Sequence changes in a minibinder against Protein SprT-like

The target was Protein SprT-like from Lactobacillales.

Target sequence: MDNTDLTKLVQEVSLTSFRRPFKHVAVFNSRLRTTGGRYDLRDHHIDINPKMYQHYGKQVLIGIIKHELCHYHLHLTGSGYQHRDAAFKKLLLQVGGSRYAPALPQQVGKNKYQYVCRKCGHRYQRQRRINLKKYVCGHCHGHLQLITERGESYA

Starting minibinder sequence: QEPEILYSEEQLQAVADEVWDATQKREAARALALALRMAANIQTSVAYFLANQAYQMYIEDYGGEDFVELETPEEFKAMAEELEKQLQ

Predicted structure:
Amino acid sequence: MDNTDLTKLVQEVSLTSFRRPFKHVAVFNSRLRTTGGRYDLRDHHIDINPKMYQHYGKQVLIGIIKHELCHYHLHLTGSGYQHRDAAFKKLLLQVGGSRYAPALPQQVGKNKYQYVCRKCGHRYQRQRRINLKKYVCGHCHGHLQLITERGESYA
Amino acid sequence: QEPEILYSEEQLQAVADEVWDATQKREAARALALALRMAANIQTSVAYFLANQAYQMYIEDYGGEDFVELETPEEFKAMAEELEKQLQ
């Protein structure tokens, strides 16, 4: 899917879900790392994170497009267009848009240490070793235990 | 001494939901500060993603500056401290 295909998809979603035309441009923007999309208040273009389509497919992409189109249509019609505005939250729900982009997949091998709560069994992953005398389970405050890469525990 | 809490990505997401649900800057800032501290605690790419997404939403609704992605535990803590200071 290129930028021309993306703009056509945004136009289709705008007509079918909002009953209004999308009259600007939509582009994939690879500089987006921590968000699924963005609406530009100045020139009214929509940016989409290409990794969202690459990792999650068309359904996730459409949810993000609907989110940005809520900003677009509300802003251009003079209504409350910010996330905190009741008009935005209501329209997002009506069209089935996504509140959030899903997190992108974690890189393999970055989390060297696994811990388990001895009381509730909740598991934690960390990049650095933690001091088990200082930390307790966030869910039940129980004692934590290090799990080895071979599945064996350390005391 | 009081024990430190080992947070989960699930707990961070619940706090990020409070940033979404907030309608006042002070509410959003309080929830965001906690989410940023949780990200610094968890230090996974998922935690950083979730916290930065909430931070970007905060900037878009209440800021006046361009969003700048946070990348290190120290940056997450520093921004949390700045938000907490503004709440005093």
């Amino acid at each position: 899917m290129d930028n021309t295909d993306l703009t056509k998809l945004v136009q289709e979603v705008s007509l079918t879900s909002f009953r209004r035309p999308f009259k600007h441009v939509a582009v994939f923007n690879s500089r987006l790392r921590t968000t699924g999309g963005r609406y530009d208040l100045r020139d009214h273009h929509i940016d989409i994170n290409p990794k969202m389509y690459q990792h999650y497919g068309k359904q996730v992409l459409i949810g993000i497009i609907k989110h940005e189109l809520c900003h677009y249509h509300l802003h251009l019609t003079g209504s409350g267009y910010q996330h905190r505005d009741a008009a935005f939250k209501k329209l997002l729900l009506q069209v089935g848009g996504s509140r959030y982009a899903p997190a992108l997949p974690q890189q393999v091998g970055k989390n060297k240490y696994q811990y388990v709560c001895r009381k509730c069994g909740h598991r934690y992953q960390r990049q650095r070793r933690i001091n088990l005398k200082k930390y307790v389970c966030g869910h039940c405050h129980g004692h934590l235990q290090l799990i080895t890469e071979r599945g064996e525990s350390y005391a | 001494q009081e024990p430190e809490i080992l947070y989960s990505e699930e707990q961070l997401q619940a706090v990020a939901d409070e940033v979404w649900d907030a309608t006042q800057k002070r509410e959003a800032a309080r929830a965001l500060a906690l989410a940023l501290r949780m990200a610094a605690n968890i230090q996974t790419s998922v935690a950083y993603f979730l916290a930065n997404q909430a931070y970007q939403m905060y900037i878009e609704d209440y800021g006046g500056e361009d969003f700048v992605e946070l990348e290190t535990p120290e940056e997450f803590k520093a921004m949390a401290e700045e938000l907490e200071k503004q709440l005093q």

Every structure and binding outcome described here came from computation rather than experiment.

(1) With T44S, predicted binding came out about equal to that of the starting design, which remained the baseline. Binder Thr44 sat in a loop and only grazed target Gln106, Asn111, Gln125 and Gln127. Serine kept a marginal contact with Gln106 alone, suggesting that the threonine methyl group had contributed little.

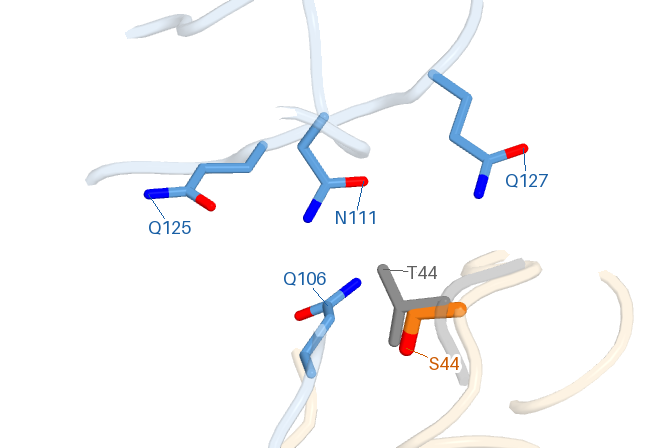
T44S near target Gln106, Asn111, Gln125 and Gln127, with the old side chain in gray, the new one in orange and target residues in blue. In every panel, a dashed line is a polar contact in that particular model; the text counts only contacts that most of the models share.

(2) Computed against the baseline, the mutant combining W20E, V46L and Y62W was strongly negative for binding. In the baseline, Trp20 of binder helix 1 lay against target His83, Phe88, Lys89, Leu92, Arg99 and Tyr100, while Val46 and Tyr62 of helix 3 met target Ala103 and Arg84, respectively. The mutant could not be placed reliably on the target. A short acidic side chain was plausibly a poor substitute for the broad indole ring, but the three changes were not separated.

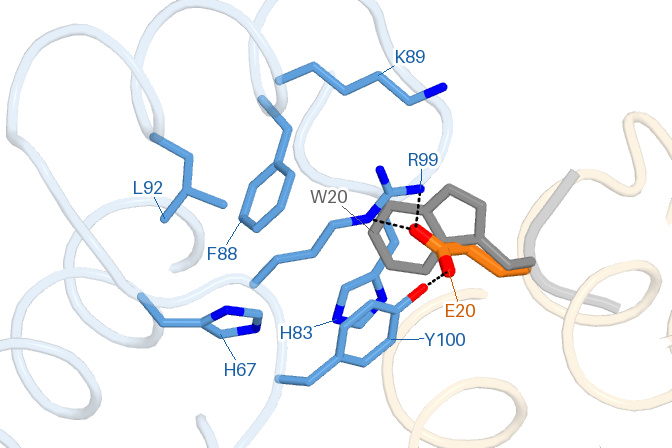
W20E with target His83, Phe88, Lys89, Leu92, Arg99 and Tyr100.

(3) The binder carrying L6I, Y7M and Q56N was predicted to underperform the baseline by a wide margin. Leu6, in the binder's first strand, had nestled among target Tyr124, Arg126, Ile130, Tyr135 and Leu144 and formed backbone hydrogen bonds with Val136 and Gly138. The backbone of binder Tyr7 had bonded to target Arg126, and binder Gln56 had rested on target Thr35. No dependable arrangement emerged for the mutant. Branching close to the backbone may have spoiled the fit at position 6, although the other changes could have contributed.

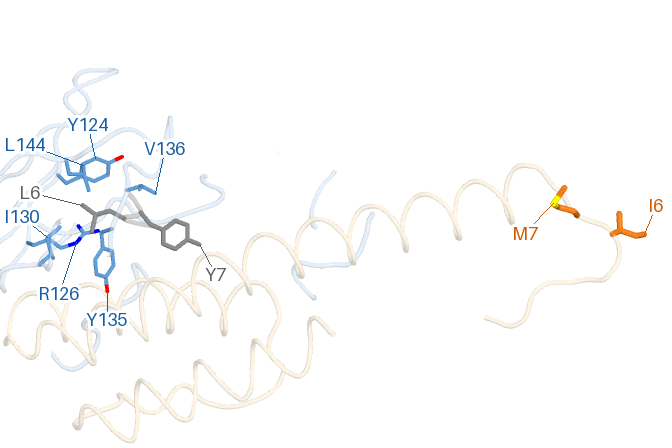
L6I and Y7M laid onto the earlier design's pose, with target Tyr124, Arg126, Ile130, Tyr135, Val136 and Leu144.

(4) When Q11T was examined, modelled binding was essentially unaffected. Gln11 in binder helix 1 had touched target Gly138 and His139 and hydrogen-bonded to the Gly138 backbone. The shorter threonine made no persistent contact, so these interactions appeared dispensable. The change was not kept.

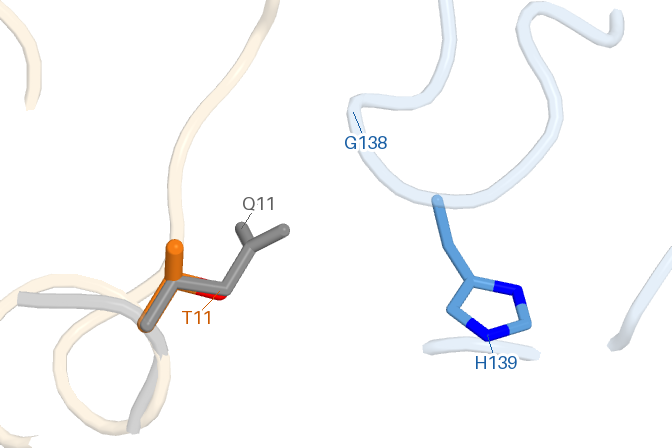
Q11T with target Gly138 and His139.

(5) Once E9R, D17N and Q53S were made, binding was expected to be poorer than for the baseline. Binder position 9 held no stable contact in either form. Asn17 lacked the hydrogen bond that binder Asp17 had made to target Tyr100. In helix 3, Ser53 still touched Tyr100 but bonded to the backbone of target Thr34 instead of Ala101. Losing the charge at 17 or the reach at 53 may have outweighed new contacts from binder Ala16 and Ala54 to Tyr100.

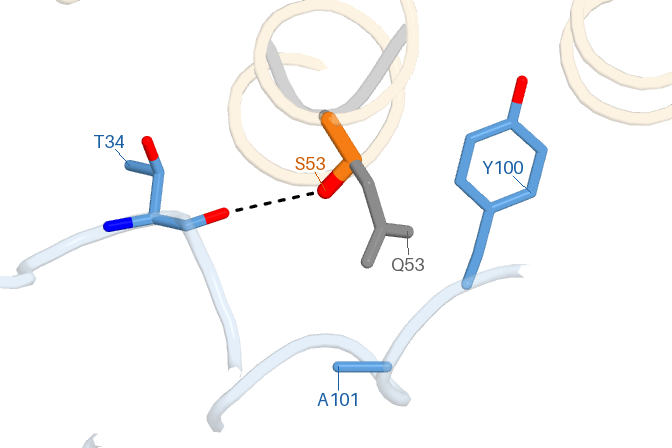
Q53S with target Thr34, Tyr100 and Ala101.

(6) The predicted outcome of D61N for engagement of the target was a large loss. Asp61 in binder helix 3 had hydrogen-bonded to the backbone of target His83 and Arg84, to the His83 side chain and, through its own backbone, to Gln82. Asparagine kept the bonds to the target backbone but lost the other two. Because the residues are nearly the same size, this single change pointed to a need for the carboxylate, with its negative charge and two acceptor oxygens.

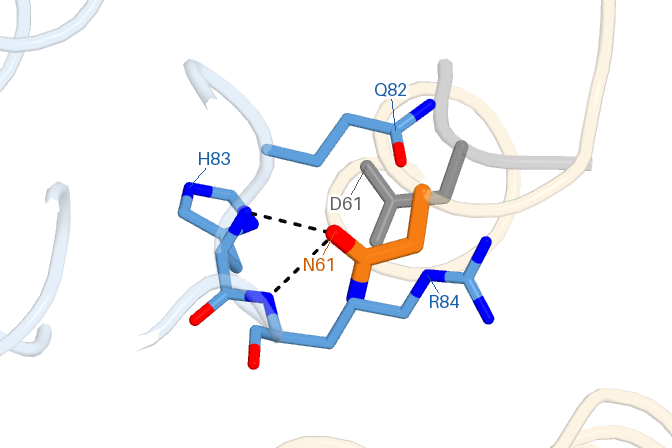
D61N with target Gln82, His83 and Arg84.

(7) With Q56E, computed binding came out level with the baseline. Glutamate at this helix 3 position kept the contact with target Thr35 and added a hydrogen bond to it. Elsewhere, binder Ser8 reached target His122, and binder Phe49 lost touch with target Ala101. The extra bond brought no evident net benefit, and Gln56 was retained.

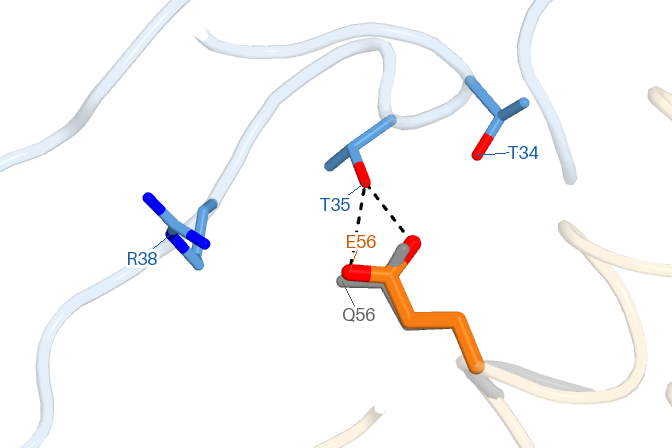
Q56E with target Thr34, Thr35 and Arg38.

(8) The computed comparison of S8Y with the baseline was flat for binding. Binder Ser8, in the loop after the first strand, had touched target Tyr124 and hydrogen-bonded to His139. Tyrosine lay against His122, Tyr124 and His139 without that bond, while binder Ile42 lost contact with target Arg126. The gains and losses may have cancelled, and the starting design stayed the baseline.

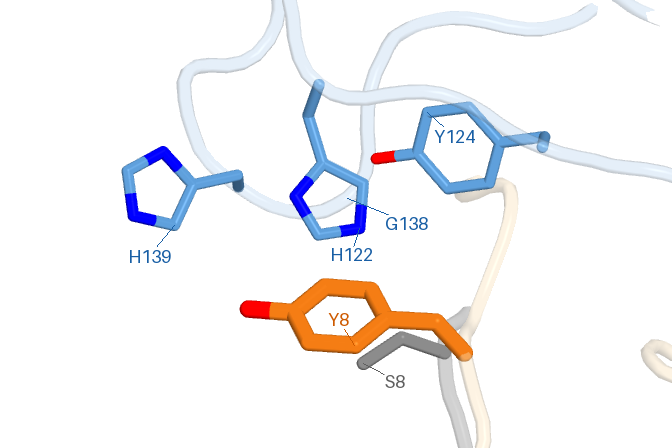
S8Y with target His122, Tyr124, Gly138 and His139.

(9) The binder carrying P3I was predicted to outperform the baseline. Both proline and isoleucine, just ahead of the binder's first strand, rested on target Val136. Isoleucine may have suited this hydrophobic neighbor and the adjacent strand pairing better, but distant contacts also shifted. Binder Asp17 gained a salt bridge with target Arg99, and binder Gln56 and Phe67 engaged target Thr34. Binder Trp20 and Glu60 lost packing against target Lys89 and His83, respectively, and binder Glu71 lost its salt bridge with target Arg33. This mutant became the baseline.

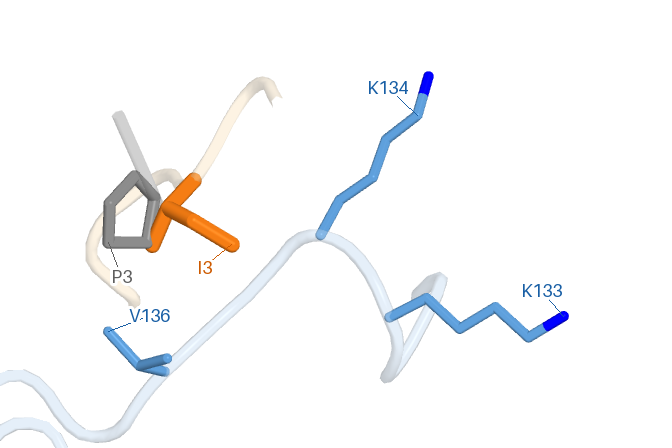
P3I with target Lys133, Lys134 and Val136.

(10) When M79Q was examined, predicted binding was diminished. Neither residue at this position in binder helix 4 had a lasting contact with the target, and a new contact between binder Trp20 and target His67 did not explain the loss. An indirect effect on the binder's fold was possible. Met79 was retained.

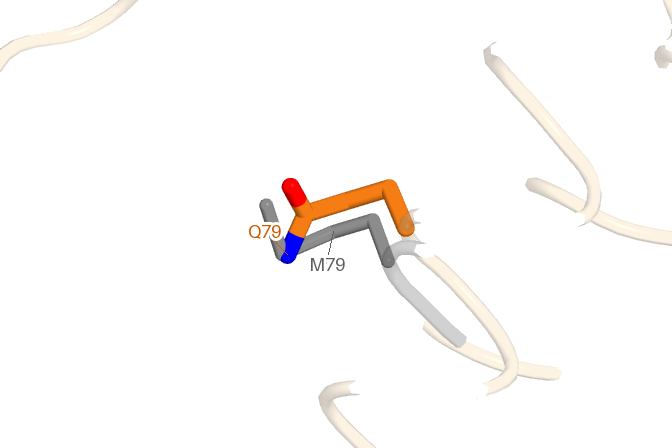
M79Q, with no target residue close enough to be drawn.

(11) Once Y48I, F49S and D66E were made, binding was expected to be better than for the baseline. Phe49 in binder helix 3 had contacted target Thr34, Met52, Pro102, Ala103 and Leu104. Serine kept the Ala103 contact and hydrogen-bonded to the Thr34 backbone. Binder Ile48 only brushed Thr34, and loop position 66 remained without a stable contact. Binder Ser45 gained hydrogen bonds with target Leu104 and Gln106, whereas binder Trp20 and Asn52 lost packing against target Tyr100 and Thr34, respectively, and binder Asp21 lost its salt bridge with target Arg99. A small polar residue at 49 may have let the helix settle against the target's loop backbones, although no mutant isolated it. All three changes joined P3I in the baseline.

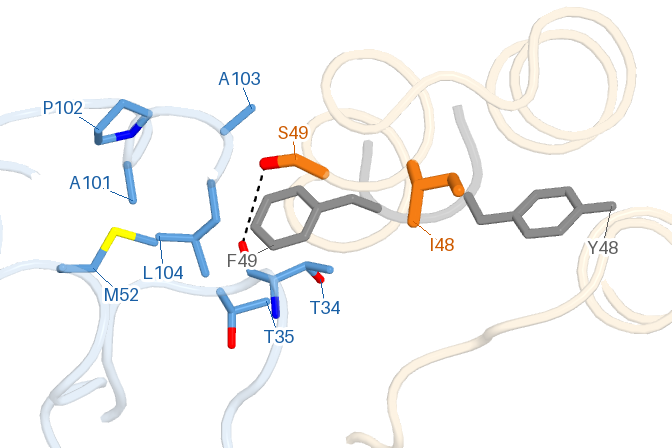
F49S and Y48I with target Thr34, Thr35, Met52 and Ala101 through Leu104.

(12) The modelled outcome of L6V, Q43Y and D61P for target engagement was a large loss. Binder Val6 preserved the strand pairing but no longer reached target Arg126, and loop residue Tyr43 gained contacts with target Val108 and Gln127. Binder Pro61 touched target Leu41 in place of the whole network with Gln82, His83 and Arg84. Hydrogen bonds from binder Ser45 and Asn52 also disappeared. Given the D61N result, replacing the carboxylate with a helix-disrupting proline was a likely contributor.

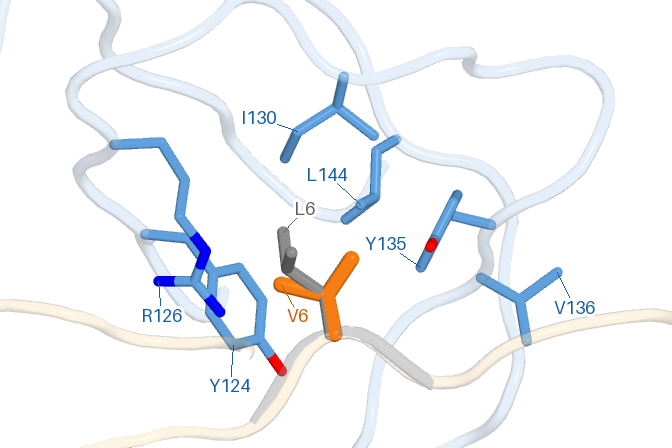
L6V with target Tyr124, Arg126, Ile130, Tyr135, Val136 and Leu144.

(13) With V46I, predicted binding came out about the same as for the baseline. Either side chain in binder helix 3 rested on target Ala103, so the added carbon found no new partner. Binder Ser45 lost its bond to the backbone of target Leu104 at no apparent net cost. Val46 was retained.

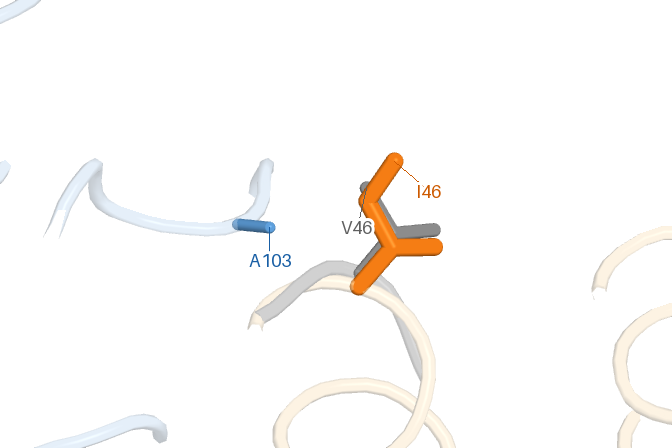
V46I with target Ala103.

(14) Computed against the baseline, W20L, S49I and N52G together were negative for binding. Binder Leu20 kept contact with target His83 and Arg99 and gained Tyr100, but lacked tryptophan's packing against Phe88, Lys89 and Leu92. Binder Ile49 and Gly52 each gave up a hydrogen bond with target Thr34, and binder Asp17 lost its bond to target Tyr100. Reduced coverage at position 20 and the missing polar contacts were both plausible causes.

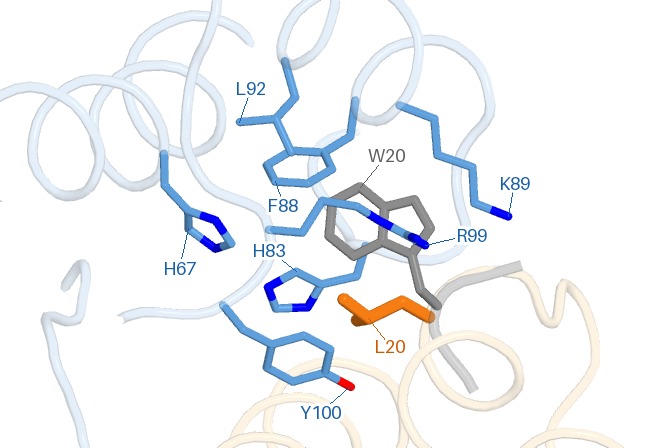
W20L with target His83, Phe88, Lys89, Leu92, Arg99 and Tyr100.

(15) The binder carrying V46R, D61G and L70I was predicted to fall far short of the baseline. Binder Arg46 scarcely reached target Ala103, and loop position 70 stayed at the fringe of target Arg33. Gly61 offered only a backbone hydrogen bond to target Arg84, while binder Ser45 and Asn52 again lost their bonds. The result fitted a need for Asp61, though a long charged residue at 46 may have added to the loss.

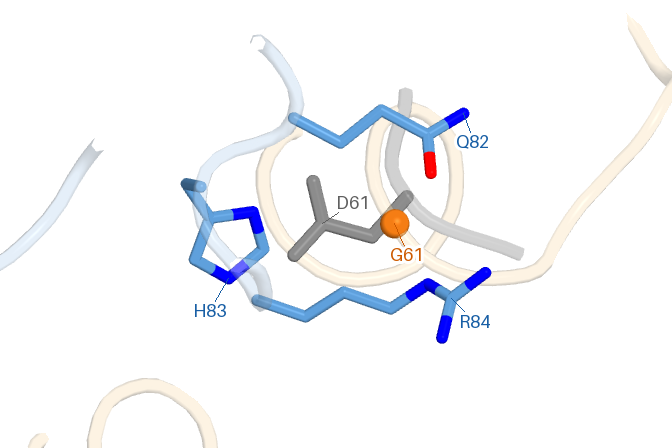
D61G with target Gln82, His83 and Arg84.

The best design was mutant 11, which carried P3I, Y48I, F49S and D66E. It was predicted to bind far better than the starting design, and its interface was modelled with confidence.

Final sequence: QEIEILYSEEQLQAVADEVWDATQKREAARALALALRMAANIQTSVAISLANQAYQMYIEDYGGEEFVELETPEEFKAMAEELEKQLQ

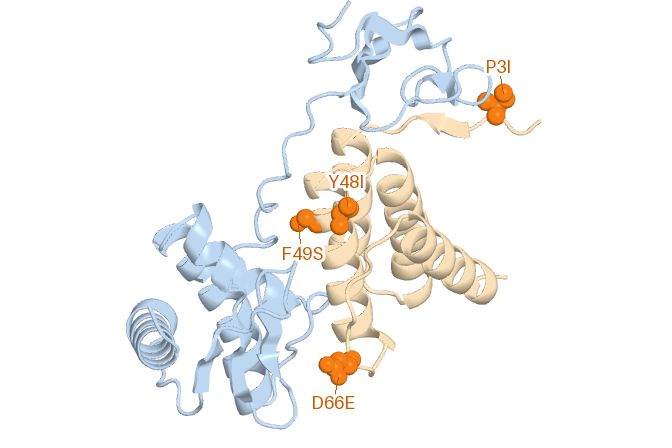
The final complex, with the target in pale blue, the binder in pale orange and side chains that differ from the start as orange spheres.

The predictions most clearly favored aspartate at binder position 61, facing target Gln82, His83 and Arg84. On the evidence of combined changes, they also favored a large aromatic residue at 20 against target Phe88 and Leu92, and leucine at 6 in a strand paired with target Val136 and Gly138. Isoleucine was preferred to proline at 3. The best model placed a small polar residue at 49 and asparagine at 52 beside target Thr34, a compact hydrophobic residue at 46 on target Ala103, and aspartate at 17 and glutamine at 53 along target Arg99 to Ala101. Binder positions 8, 11, 44 and 56 each tolerated a single change. The predictions argued against replacing Asp61, even with asparagine, and against glutamine in place of Met79 outside the interface. With less certainty, they also disfavored shrinking Trp20 or putting a beta-branched residue at position 6.